The target was a DNA-binding protein from Streptomyces, or possibly one domain of it. The binding site lay mainly along its C-terminal helix and the short tail that follows, and the binder was a 115-residue nanobody.

Target sequence: MTPRDERSYSKLLRVPRVADDAWLSQPEAARQLGIALFRVGALIACGHFAPAENSAGSAGVTITSVQAEKTWRDSATYRAKVLRLLKDTIGFF

Starting nanobody: QLQLVESGGGLVQAGGSMRLSCAASRNINDDIMGWHRQAPGKQRELVAKILSGITYYADSVKGRFTISRDNTKNTVYLQMNSLKVEDTAVYYCAAYDASTGQMYWGQGTQVTVSS

This is the structural model for those sequences.
Amino acid sequence: MTPRDERSYSKLLRVPRVADDAWLSQPEAARQLGIALFRVGALIACGHFAPAENSAGSAGVTITSVQAEKTWRDSATYRAKVLRLLKDTIGFF
Amino acid sequence: QLQLVESGGGLVQAGGSMRLSCAASRNINDDIMGWHRQAPGKQRELVAKILSGITYYADSVKGRFTISRDNTKNTVYLQMNSLKVEDTAVYYCAAYDASTGQMYWGQGTQVTVSS
């Protein structure tokens, strides 16, 4: 199923642990962009959000990656947004 | 819900041209529409995508294939020129509804390129 053949291997991989003030939960990242929660996984998979754990080991994303994405979306043309969406392969694979 | 029906496939000589059509059962203006293909013994691969007049192509078909859409007919096309034997495959129309994450596929149409 997964395009990454390391599904069971990837369960053993760890994301970076970051300070709590550098971390956002996935629901909060979704709220900051005004997107549905299921789209956060796609942004991680395409490399637009950086996955991270807080001090308690909770899965989330770095604040800097969410802010970078928000800044890009606020400044990007409609054409640039559509082109990036077409280049991202997560919706078809 | 979305149903997709491909047509236009068949046998064509190398160097020839063919146009595939994909009729959608509803308006598709907001959907990412695409064509994929699967050759015998190989994995399905992306050929082309379109949204809002903006297109994306696999490197293997750039310059030879053109995806387009007729908004009045809810139909997506794949114009295939300069066909090669390696283009032989079953071609599938696909739609991605970005608002729901739903993926829809047609049944496929066979394209056979003979030398």

All structures, and all gains or losses in binding, were computed rather than measured. Residues are numbered sequentially along each chain, not by an antibody scheme.

At the start, the nanobody's CDR2 loop lay along the target helix from Y78 to K87, while side chains from all three CDRs and the framework gathered around F92 in the target's tail. Each nanobody mutant was made from the best design so far, called the reference, and compared with it.

## Mutant 1: K49V, S52R, A98S

The K49V, S52R and A98S mutant was predicted to associate less readily than the reference. Originally, binder K49 hydrogen-bonded to the target's L86 backbone, S52 to target Y78, and the A98 backbone to target R39. The mutant could not be placed reliably, and no single mutation could be blamed.

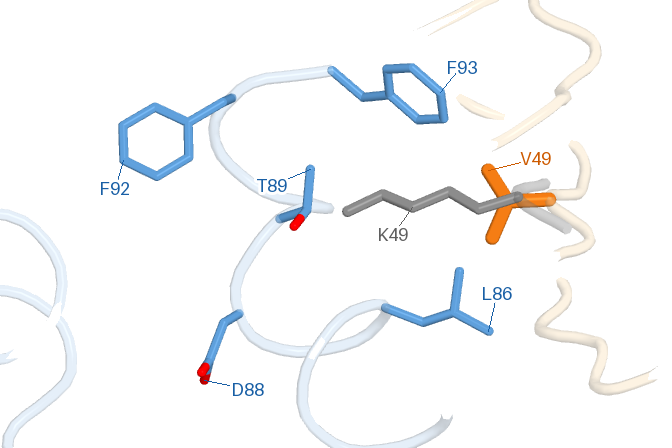
K49V near target L86, T89 and F92, with the old side chain gray, the new one orange and target residues blue. Dashes in these pictures mark polar contacts in a single prediction; the discussion ignores those that don't recur across predictions.

## Mutant 2: L51D

With L51D in place, predicted binding was far weaker. The CDR2 leucine had rested against target V82. No dependable complex emerged, but a carboxylate beside valine would probably lose water without gaining a polar partner.

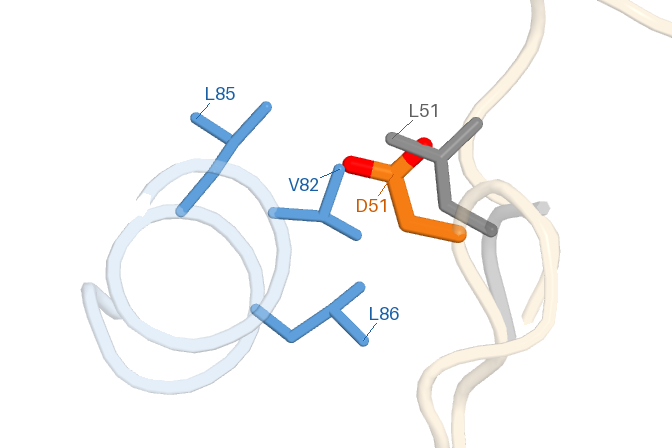
L51D overlaid on the reference pose, beside target V82, L85 and L86.

## Mutant 3: K49F

The computed effect of K49F on binding was strongly detrimental. The CDR2 lysine had touched target L86 and F92 while donating a hydrogen bond to the L86 backbone. Phenylalanine's ring cannot supply that bond, a plausible cause, though the mutant's binding mode was uncertain.

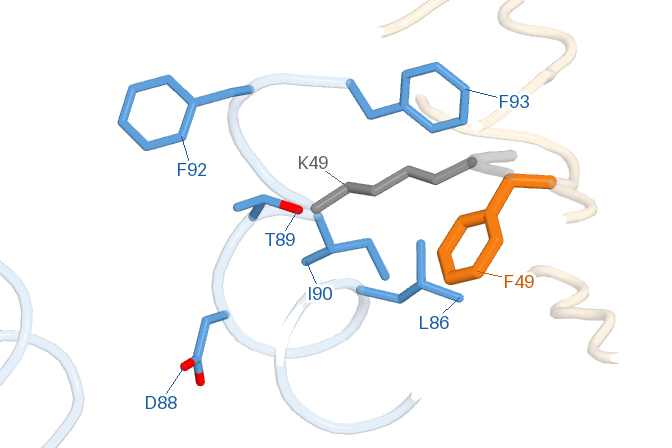
K49F with target L86, T89, F92 and F93.

## Mutant 4: Y56W, Y96E, M103T

Under Y56W, Y96E and M103T, predicted binding went down sharply, leaving no credible pose. Binder Y56 had lain against target L86 and K87, while Y96 and M103 in CDR3 both met target F92. Surrounding that ring with shorter, more polar groups may have hurt, as may the added bulk at binder position 56.

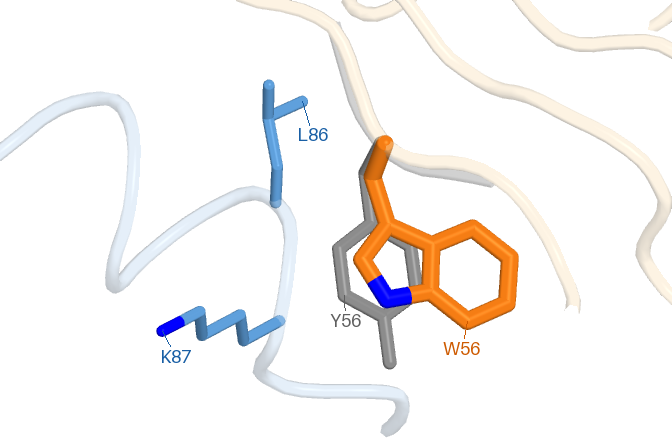
Y56W superimposed on the reference pose, near target L86 and K87.

## Mutant 5: S52P

S52P rendered the modelled binder much less sticky. Proline lacks the hydroxyl that let serine hydrogen-bond to target Y78, and its ring could also have distorted CDR2. Without a trustworthy structure, these explanations could not be separated.

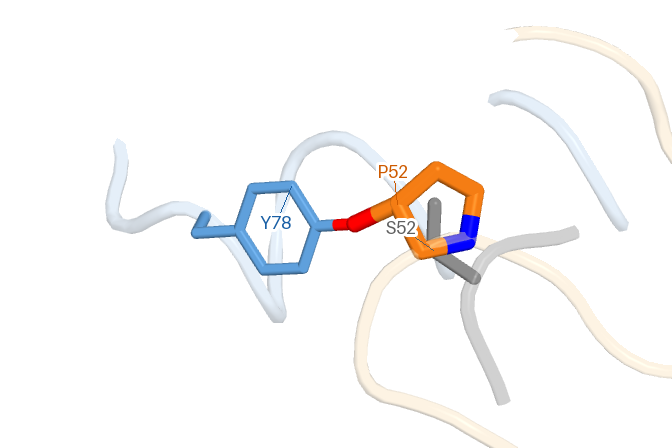
S52P beside target Y78.

## Mutant 6: S52D, I54D, Y56F

The mutant carrying S52D, I54D and Y56F was expected to associate far less readily. Binder I54 had sat among target R79, V82, L83 and L86, with S52 and Y56 on either side along the helix. A charge on this largely nonpolar patch was a likely liability, although I54D was not tested alone and the new contacts were unresolved.

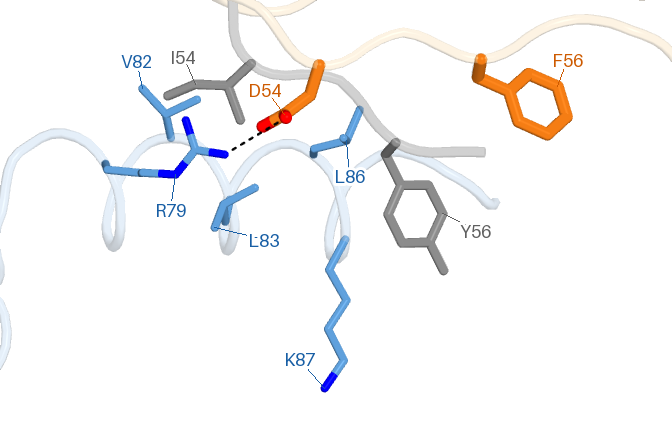
I54D and Y56F along target R79, V82, L83, L86 and K87.

## Mutant 7: I32V, L51G, S52Q

With I32V, L51G and S52Q in place, computed binding was much weaker, and no convincing arrangement was found. I32 in CDR1 had contacted target L85, L86 and F92. Shortening it and removing the binder's L51 side chain presumably stripped away nonpolar surface, while glutamine may have overshot target Y78.

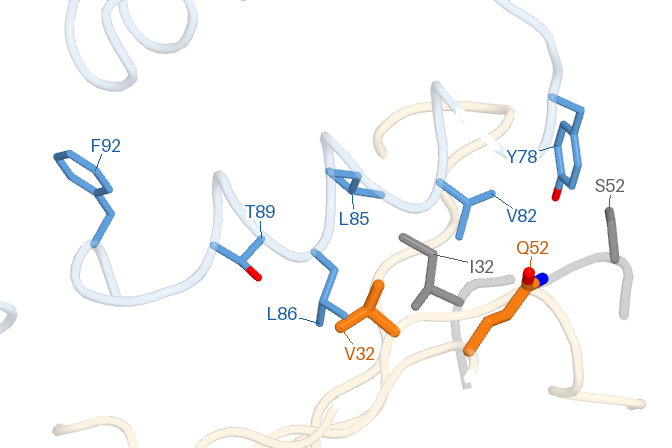
I32V and S52Q with target Y78, L85, L86 and F92.

## Mutant 8: I54W

The predicted effect of I54W was highly unfavorable. Isoleucine had fitted against the target helix around V82 and L83. Tryptophan is also hydrophobic, so its bulk was the likelier problem, but the model was too uncertain to show a clash.

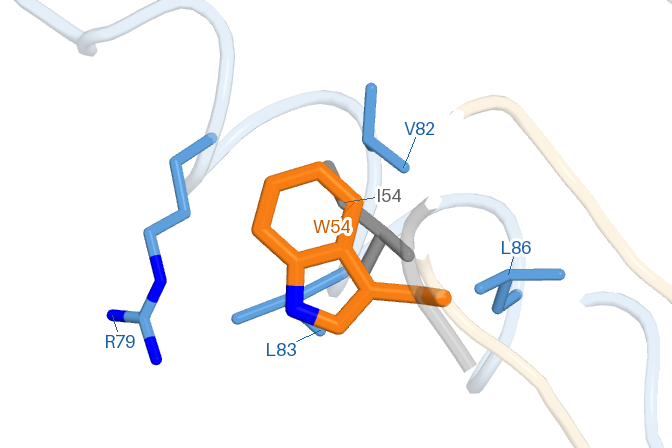
I54W facing target R79, V82, L83 and L86.

## Mutant 9: Y96L

With Y96L, predicted binding went up. The CDR3 tyrosine had leaned on target F92, whereas leucine met target F93. That terminal residue also gained contacts with binder I32 and A94, and a hydrogen bond from binder K49 to its backbone. The smaller side chain apparently let the tail settle differently. This mutant replaced the starting design as the reference.

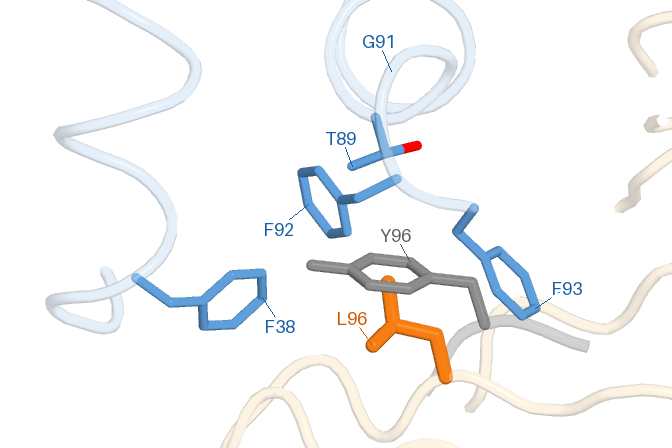
Y96L near target T89, F92 and F93.

## Mutant 10: K49I

K49I made the binder far less sticky in the prediction, with no well-defined complex. In the new reference, the lysine hydrogen-bonded to target T89 and the backbones of L86 and F93. An isoleucine side chain could replace none of these bonds, which probably explained the loss.

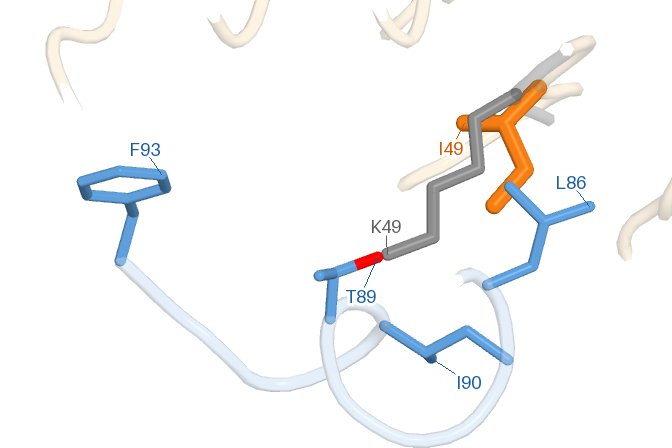
K49I among target L86, T89, I90 and F93.

## Mutant 11: S52D, I54V, Y56L

The S52D, I54V and Y56L mutant was predicted to associate more readily. Binder D52 kept the hydrogen bond to target Y78, V54 added target L86 to the reference's contacts at that position, and L56 retained target L86, K87 and I90. Binder L96 also reached target T89 and F92.

Compact aliphatic groups may have seated the helix better, though no mutation could be credited alone. Aspartate at binder position 52 was evidently acceptable here, strengthening the suspicion against I54D in mutant 6. All three mutations were carried forward.

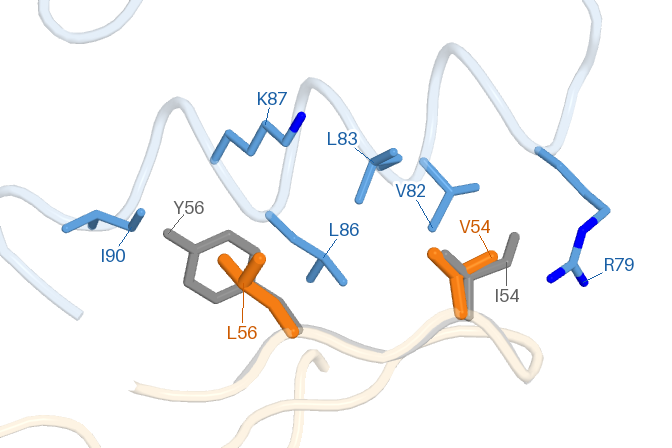
I54V and Y56L against target V82, L83, L86, K87 and I90.

## Mutant 12: L51D

With L51D in the updated reference, modelled binding was again far weaker, and the pose indeterminate. Leucine had still covered target V82, suggesting that this spot continued to need a nonpolar partner despite the changes nearby.

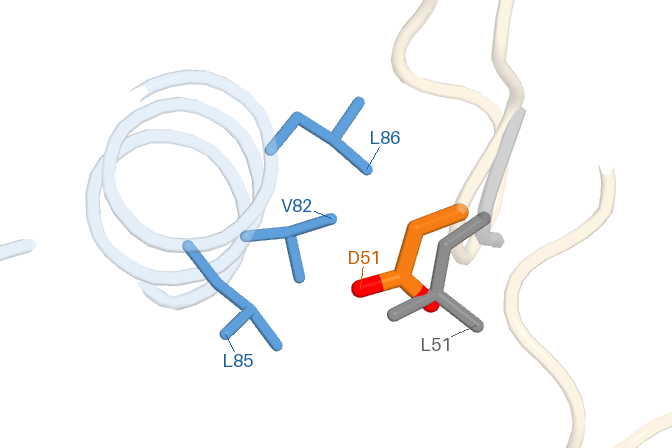
L51D laid onto the reference pose, with target V82, L85 and L86.

## Mutant 13: A98L

The computed effect of A98L on binding was favorable. In the reference, this CDR3 alanine only grazed target A36 and F38. Leucine reached target L85, which binder I32 ceased to touch. The longer side chain plausibly covered that edge of the helix better, and it was retained.

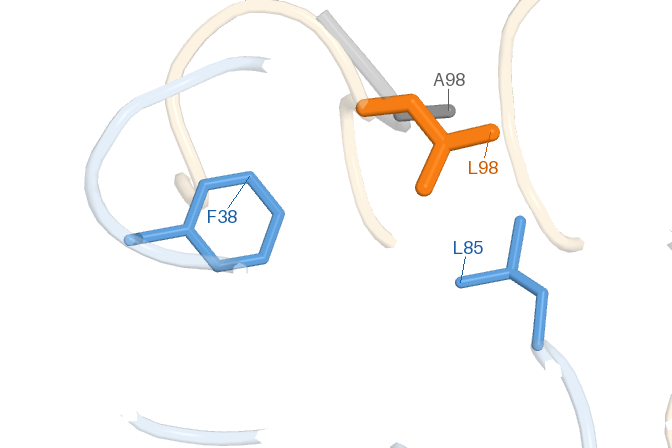
A98L with target F38 and L85.

## Mutant 14: D31Y, V54I, G101K

With D31Y, V54I and G101K, predicted binding fell steeply. Binder position 31 made no lasting contact before or after, and I54 lost valine's contact with target L86. Binder K101 met target F92, where glycine had merely brushed target F38. Meanwhile, binder K49 traded its bond to the target's F93 backbone for one to the T89 backbone. A disturbed tail may have contributed, but these modest shifts did not fully explain so large a loss.

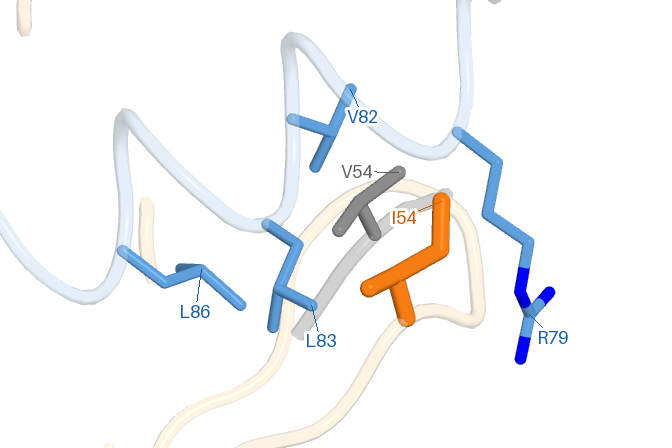
V54I beside target R79, V82, L83 and L86.

## Mutant 15: L96S

L96S left the modelled binder less sticky. Leucine had contacted target T89, F92 and F93, while serine, probably too small and polar, held none of them. Binder L98 also ceded target L85 to I32 and formed a backbone hydrogen bond to target R39, which evidently did not compensate.

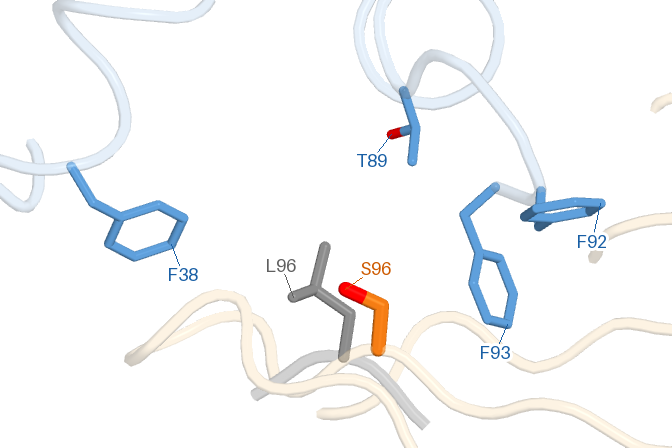
L96S near target T89, F92 and F93.

## Mutant 16: K49W

The K49W mutant was computed to associate far less readily. Tryptophan touched target L86, T89, I90 and F93 but made none of lysine's hydrogen bonds. Although binder L46 gained target I90, binder I32 and A94 lost target F93, and L96 lost target T89. Nonpolar bulk seemed a poor substitute for polar anchoring of the tail.

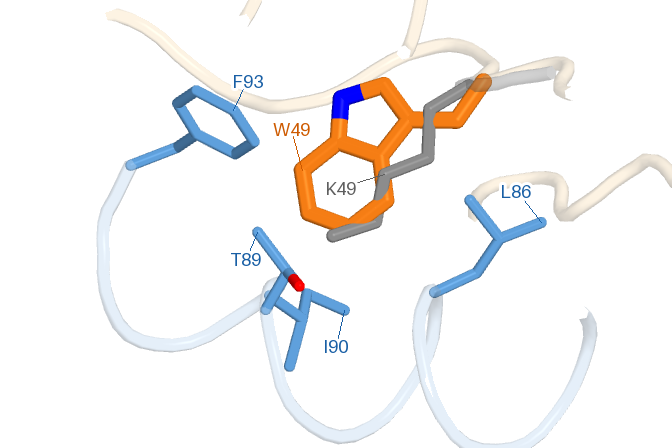
K49W among target L86, T89, I90 and F93.

## The resulting design

The best design was mutant 13, which combined S52D, I54V, Y56L, Y96L and A98L. It had a confidently modelled interface and was predicted to bind far better than the starting nanobody.

Final sequence: QLQLVESGGGLVQAGGSMRLSCAASRNINDDIMGWHRQAPGKQRELVAKILDGVTLYADSVKGRFTISRDNTKNTVYLQMNSLKVEDTAVYYCAALDLSTGQMYWGQGTQVTVSS

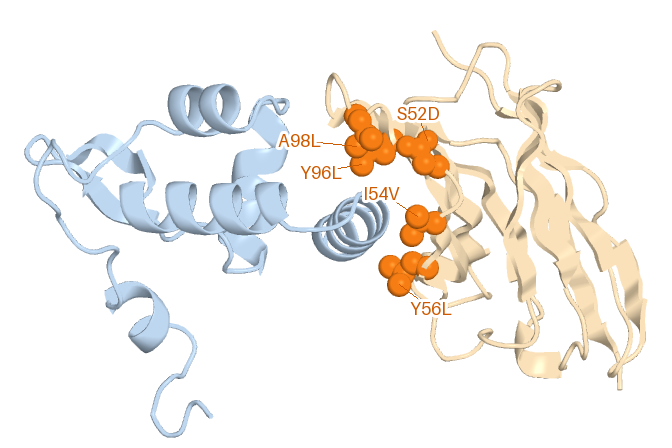
The whole final complex, with the target pale blue, the binder pale orange and side chains that differ from the start as orange spheres.

The predictions favored an aliphatic surface against the target helix: binder L51 on target V82, V54 among target R79, V82, L83 and L86, L56 toward target K87 and I90, and L98 on target L85. At the tail, they preferred leucine to tyrosine or serine at binder position 96, where it joined binder I32, H36, A94 and M103 around target F93.

They also favored polar anchors within that surface. Binder K49 hydrogen-bonded to the helix end and the tail, and every mutant replacing it fared worse, while either serine or aspartate at binder position 52 could bond to target Y78. The binder changes to avoid were hydrophobic replacements for K49, aspartate at 51 and probably at 54, proline at 52, tryptophan at 54, and a small polar side chain at 96.